Biochemist: The target is a bacterial DUF5615 domain-containing protein: MRCLANENFPLSSVHLLRQAGYDVTSIIQEMPGATDHEVLARASREKRIVLTFDRDYGALVYRMRSPVPSGIVLFRFDPQTPEEPAQWLLRVLQQPGLFLEGKFTVIERERVRQRPL

The starting antibody Fv is: VH: QVQLVQSGAEVKKPGSSVKVSCKASGGSMSDYQISWVRQAPGQGLEYLGEVVPIFDIANYNKKFKGRVTITADKSTSTAYMELSSLRSEDTAVYYCARKDWEDVITGENNFYWGQGTMVTVSS VL: DVVMTQSPLSLPVTLGQPASISCRSSQSVVNQNGQTFLNWFQQRPGQSPRRLIYKGSVRASGVPDRFSGSGSGTDFTLKISRVEAEDVGVYYCMQELHHPHTFGQGTKLEIK

In silico complex, binder last:
Amino acid sequence: MRCLANENFPLSSVHLLRQAGYDVTSIIQEMPGATDHEVLARASREKRIVLTFDRDYGALVYRMRSPVPSGIVLFRFDPQTPEEPAQWLLRVLQQPGLFLEGKFTVIERERVRQRPL
Amino acid sequence: QVQLVQSGAEVKKPGSSVKVSCKASGGSMSDYQISWVRQAPGQGLEYLGEVVPIFDIANYNKKFKGRVTITADKSTSTAYMELSSLRSEDTAVYYCARKDWEDVITGENNFYWGQGTMVTVSS
Amino acid sequence: DVVMTQSPLSLPVTLGQPASISCRSSQSVVNQNGQTFLNWFQQRPGQSPRRLIYKGSVRASGVPDRFSGSGSGTDFTLKISRVEAEDVGVYYCMQELHHPHTFGQGTKLEIK
Repeated sequence: MRCLANENFPLSSVHLLRQAGYDVTSIIQEMPGATDHEVLARASREKRIVLTFDRDYGALVYRMRSPVPSGIVLFRFDPQTPEEPAQWLLRVLQQPGLFLEGKFTVIERERVRQRPL
Repeated sequence: QVQLVQSGAEVKKPGSSVKVSCKASGGSMSDYQISWVRQAPGQGLEYLGEVVPIFDIANYNKKFKGRVTITADKSTSTAYMELSSLRSEDTAVYYCARKDWEDVITGENNFYWGQGTMVTVSS
Repeated sequence: DVVMTQSPLSLPVTLGQPASISCRSSQSVVNQNGQTFLNWFQQRPGQSPRRLIYKGSVRASGVPDRFSGSGSGTDFTLKISRVEAEDVGVYYCMQELHHPHTFGQGTKLEIK
């Protein structure tokens, strides 16, 4: 699984995911100030799953129709710590039969919901 | 139990507009999407478009280009479909359909239809 | 638009016998991740449709196990292992990978 962390995804969570062995590109580190279009373009080109708190990525994918990233994960909670988004994602990834590729995934503290891209 | 309750039947003149409502019980609109499908008398099913409330977007069948507007009001859990510049061939039963986003933990993947709204376009 | 072609369009069946309905799409309804975007709906006389099968083969909640779906790519089949009187109605396949979403013409199932 290869990810692209949007600028609103905490760096502490990026580091936790990397320590768990995931390939994560961070917009804060590599493309500070990038627009949502630029983020989507890179995620699509590199076949990465976008990690974000910004619901506008769903609208952009619908409006653009192509190219699309490998997947989108939208976090819909206020993190209590900068590590919490990564801790939640790691827990979600342990679910049997779960795939993030090809899907919009919405992560809340008590629910995880998906639809196809 | 989830129910989709649509507004009542309408008789319209050519050139006018109709707005059909679809009130969904159960759950938050952020957890599902509403599509609209019509069925002319004795005919099959035809997709008009959808609204995806979590993203505040709608997507339309280009066949109805510029004539269809689909919206949602999250506070009332109500979706709307408005069809303008009505023609006699728009006479049909109009259905709303609710597709729940799949719940990864429970495995729920539900799909519901409204009761249908007959729209008759005649002079 | 992706054309969905059902066969047969009319299907008279003897009670207790199997029934099979074919659906072919003009383009694949399986995406690059192997996910299938094919649904089957049943519309009983005078009623709204209800979903029987999604993802090509998964039975919706509350649908009897005599209904099954199979197929991949562009060719899909709905089977009823033993037809009952309550199965009378029109059956539609629908794809939801390509926009606009499109339905087959319908297959009217009747008891002989």

Every structure and outcome here is computed, not measured.

Numbering sequentially along the heavy chain (HC) and light chain (LC), what does HC I54F do?

Structural biologist: HC Ile54, in CDR-H2, rests against target Arg76 and makes a backbone hydrogen bond to target Arg55. The mutant is a far better predicted binder and becomes the reference for comparison. Phenylalanine keeps those contacts and reaches target Leu74 and Phe104, while HC Ile57 picks up target Arg63. The ring probably covers a hydrophobic patch that isoleucine is too short to fill.

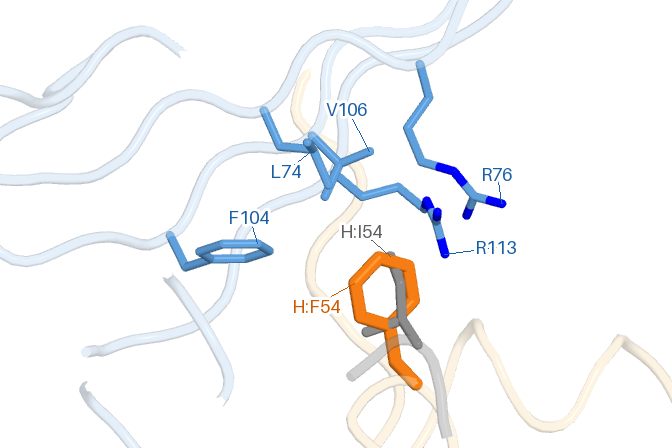
HC I54F, with the old side chain gray, the new one orange, and target residues including Leu74, Arg76 and Phe104 blue. In every panel, a dashed line is a polar contact in that particular model; the description keeps to bonds found in a majority of the models.

Biochemist: What about HC I105W, in CDR-H3?

Structural biologist: HC Ile105 only grazes target Gln95, Arg111 and Val112. The prediction is about level, so the reference stays. Tryptophan lies more fully against these residues and adds target Val92, but the extra contact brings no evident benefit.

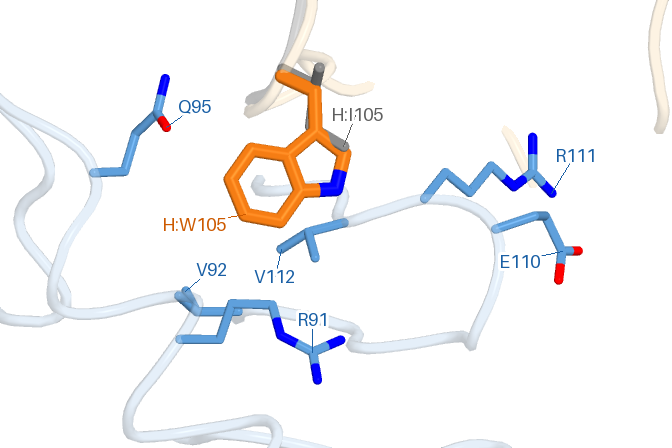
HC I105W beside target Val92, Gln95, Arg111 and Val112.

Biochemist: And HC N59Y, in CDR-H2?

Structural biologist: HC Asn59 has no consistent target contact in the reference. The mutant fares about the same and is set aside. Tyrosine merely brushes target Tyr62, perhaps too lightly to matter.

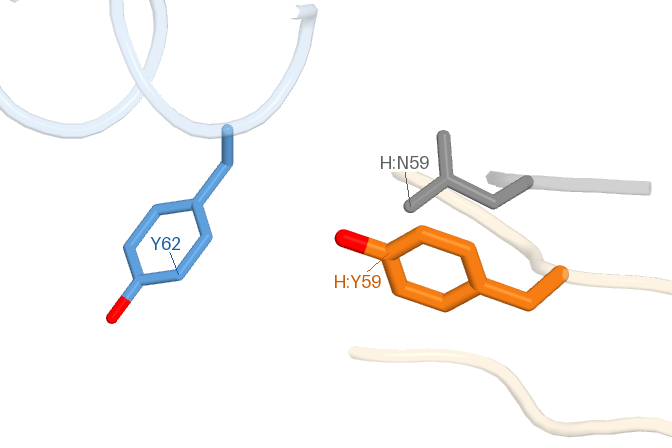
HC N59Y near target Tyr62.

Biochemist: What happens with HC E102Q, in CDR-H3?

Structural biologist: HC Glu102 hydrogen-bonds to target Gln114, backbone to backbone. Predicted binding is essentially unchanged, and glutamate stays. Glutamine keeps the bond and leans against that same residue, suggesting that the negative charge is dispensable.

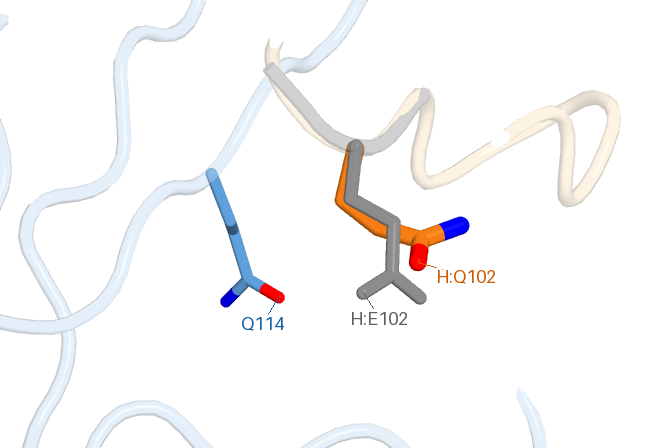
HC E102Q with target Gln114.

Biochemist: Next door, how does HC W101Q fare?

Structural biologist: HC Trp101 spreads across target Phe104, Val106, Arg113, Gln114 and Arg115. This mutant is a poorer predicted binder and is dropped. Glutamine retains only the arginines. HC Asp31 also loses its salt bridge to target Arg113, and HC Gln33 its hydrogen bond to target Arg115. The broad indole probably both covers hydrophobic surface and steadies neighbouring polar contacts.

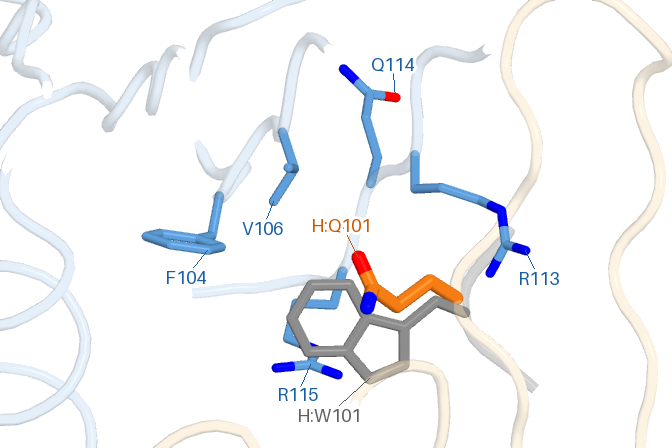
HC W101Q among target Phe104, Val106, Arg113, Gln114 and Arg115.

Biochemist: What does HC V104I do in that loop?

Structural biologist: HC Val104 nestles against target Leu98, Val112, Arg113 and Gln114, with a main-chain hydrogen bond to target Val112. The two designs come out about even, so valine remains. Isoleucine preserves the bond and most of the packing, though not with target Arg113. Either branched side chain seems to fit.

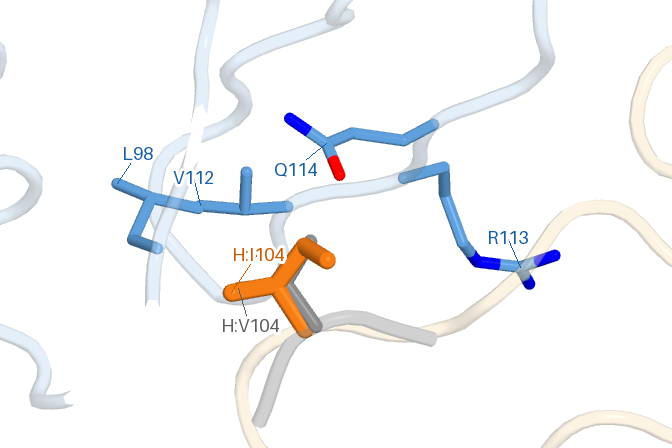
HC V104I against target Leu98, Val112, Arg113 and Gln114.

Biochemist: And HC F55D, in CDR-H2?

Structural biologist: HC Phe55 lies against target Gly58, Ala59 and Tyr62 on a helix, and target Phe104 on a strand. The mutant comes out behind in the prediction and is not kept. Aspartate forms a salt bridge with target Arg115 but gives up the aromatic partners. HC Gln33 loses its bond to that arginine, and HC Asp56 its salt bridge to target Arg55. A new charge pair apparently cannot replace the ring's packing.

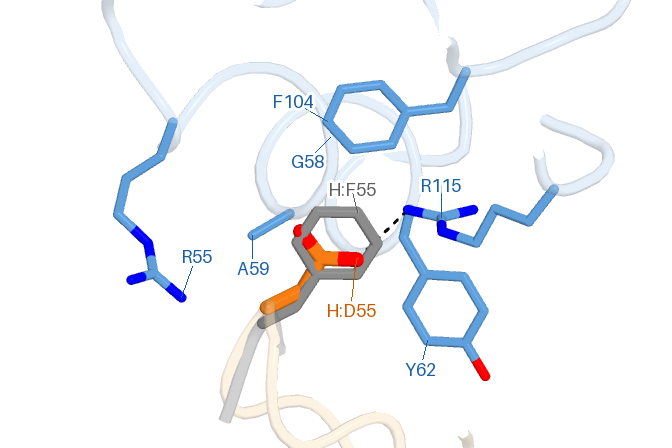
HC F55D with target Gly58, Ala59, Tyr62, Phe104 and Arg115.

Biochemist: How about HC E102Y?

Structural biologist: The glutamate's contact is again its backbone bond to target Gln114. The prediction hardly moves, and the reference holds. Tyrosine maintains the bond and adds packing there, which seems to count for as little as it does with glutamine.

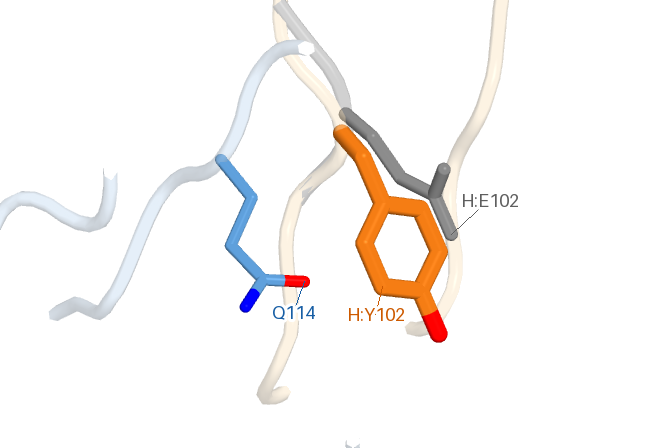
HC E102Y next to target Gln114.

Biochemist: And HC E102H?

Structural biologist: Starting from that same bond to target Gln114, the result is a comparable predicted binder, also not adopted. Histidine keeps just the backbone bond. The position probably tolerates such different side chains because its main chain does the work.

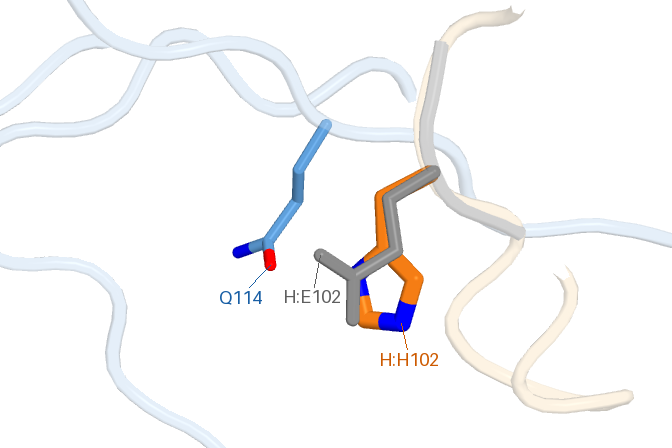
HC E102H alongside target Gln114.

Biochemist: What does LC N33Y do, in CDR-L1?

Structural biologist: LC Asn33 touches target Glu101, in a loop. The mutant comes out ahead in the prediction and becomes the reference, with HC I54F retained. Tyrosine extends across target Phe99, Glu101 and Gly102. Wider coverage of the loop plausibly explains the gain, even though HC Asp56 and HC Ile57 lose contact with target Arg55 and Arg63, respectively.

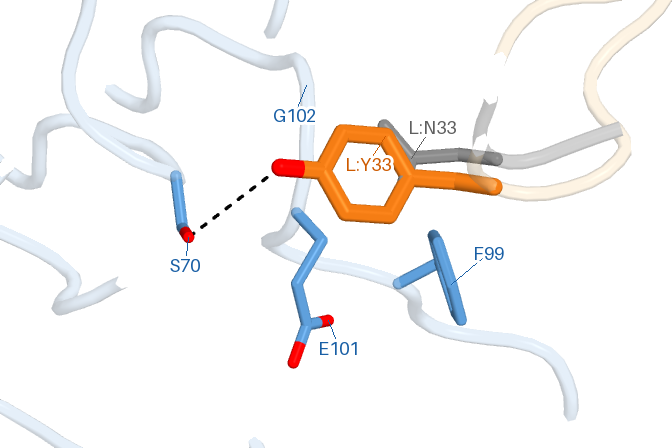
LC N33Y by target Phe99, Glu101 and Gly102.

Biochemist: How does HC Q33D, in CDR-H1, compare?

Structural biologist: HC Gln33 hydrogen-bonds to target Arg115. The mutant roughly ties with the new reference and is left aside. Aspartate makes a salt bridge to that arginine, while HC Trp101 loses touch with target Val106. The cost of stripping water from the charges may offset their attraction.

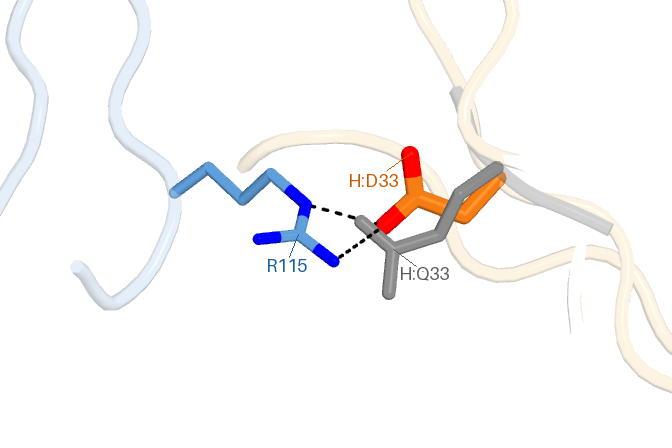
HC Q33D facing target Arg115.

Biochemist: What about HC I105F?

Structural biologist: HC Ile105 still makes only glancing contact with target Gln95, Arg111 and Val112. Predicted binding stays much the same, so isoleucine is retained. Phenylalanine settles against target Gln95 and Val112. Together with the tryptophan result, this suggests room for a ring but little reward for one.

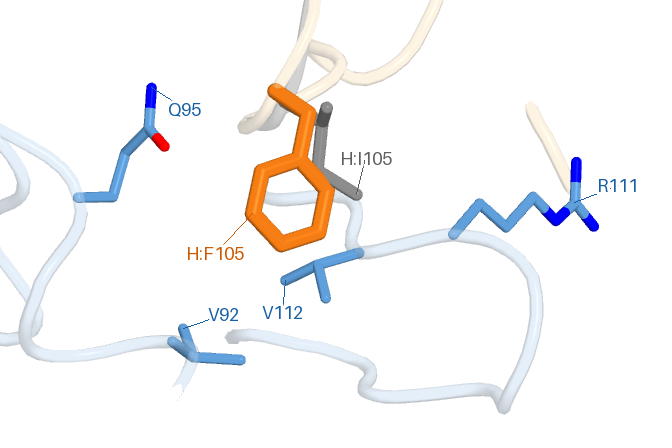
HC I105F near target Gln95, Arg111 and Val112.

Biochemist: And HC D31E, in CDR-H1?

Structural biologist: HC Asp31 forms a salt bridge with target Arg111 and sits against target Arg113. The mutant is neither ahead nor behind in the prediction, and aspartate stays. Glutamate reproduces these interactions, so the acid's length appears unimportant.

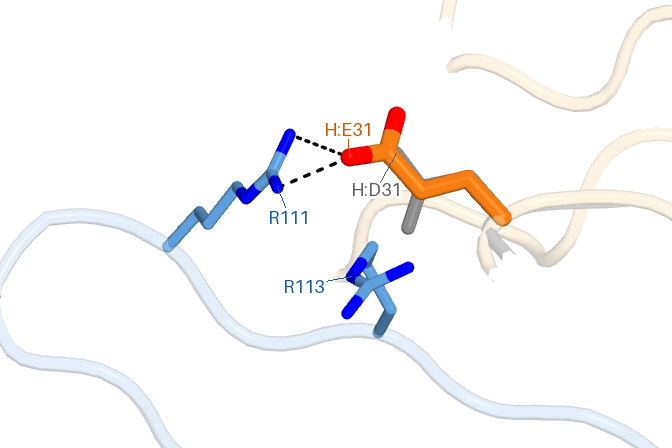
HC D31E with target Arg111 and Arg113.

Biochemist: What does HC V104I do now that LC Tyr33 is present?

Structural biologist: Here HC Val104 contacts target Leu98, Val112 and Gln114, with the same main-chain bond. The prediction is again about level, leaving the reference unchanged. Isoleucine keeps all of this, and its extra carbon seems to add nothing useful.

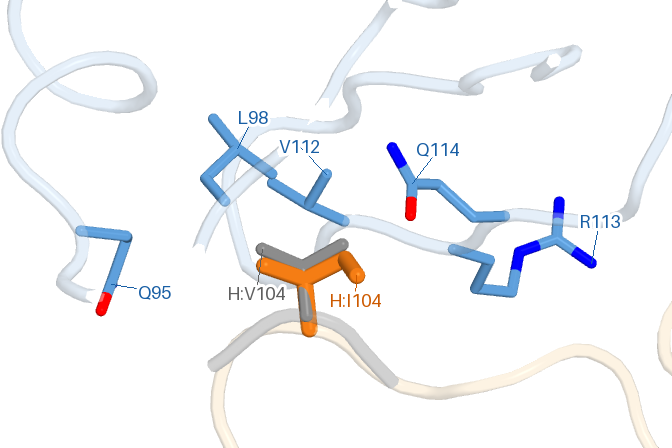
HC V104I beside target Leu98, Val112 and Gln114.

Biochemist: And HC I57A, in CDR-H2?

Structural biologist: HC Ile57 rests on target Tyr62. The mutant is a better predicted binder and becomes the reference. Alanine touches target Tyr62 and Arg63, and HC Val52 also meets that tyrosine. HC Phe55 gains a backbone hydrogen bond to target Arg63 and contact with target Arg115. In exchange, HC Phe54 loses its backbone bond to target Arg55, and HC Trp101 its packing with target Val106 and Gln114. A smaller side chain may let the loop settle closer to the helix.

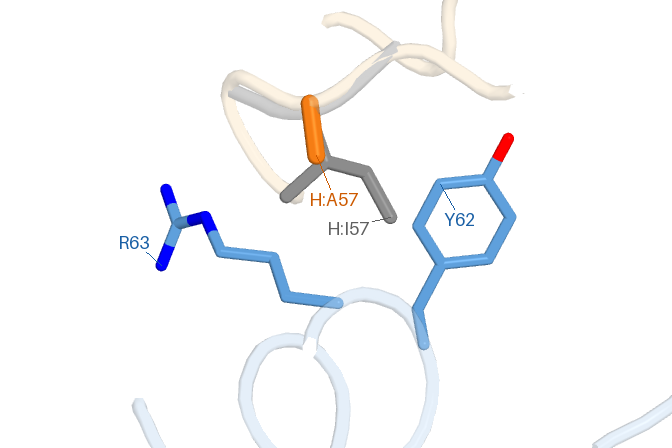
HC I57A against target Tyr62 and Arg63.

Biochemist: Which design is best overall?

Structural biologist: The one combining HC I54F, HC I57A and LC N33Y, a far better predicted binder than the start: VH: QVQLVQSGAEVKKPGSSVKVSCKASGGSMSDYQISWVRQAPGQGLEYLGEVVPFFDAANYNKKFKGRVTITADKSTSTAYMELSSLRSEDTAVYYCARKDWEDVITGENNFYWGQGTMVTVSS VL: DVVMTQSPLSLPVTLGQPASISCRSSQSVVNQYGQTFLNWFQQRPGQSPRRLIYKGSVRASGVPDRFSGSGSGTDFTLKISRVEAEDVGVYYCMQELHHPHTFGQGTKLEIK

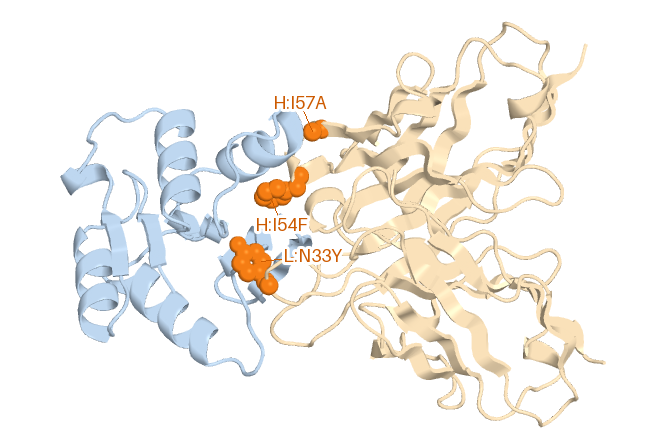
The final complex, with the target pale blue, the binder pale orange, and side chains that differ from the start as orange spheres.

Biochemist: So what does this target want from a binder?

Structural biologist: The predictions favor aromatic rings at HC positions 54, 55 and 101, which all meet target Phe104. HC Phe54 also covers target Leu74 and Arg76, HC Phe55 reaches the helix around target Tyr62, and HC Trp101 lies along target Arg113 and Arg115. They also favor tyrosine at LC 33, against the target's Glu101 loop, and a small residue, alanine, at HC 57.

Around these, HC 102 and HC 104 bond to the backbone of a target strand. The former accepts varied side chains, and the latter valine or isoleucine. Either acid serves at HC 31, opposite target Arg111.

The predictions argue against trading the rings at HC 55 or HC 101 for smaller polar groups, even where a salt bridge results. Added bulk at HC 59, 102 or 105 is tolerated but brings no predicted gain.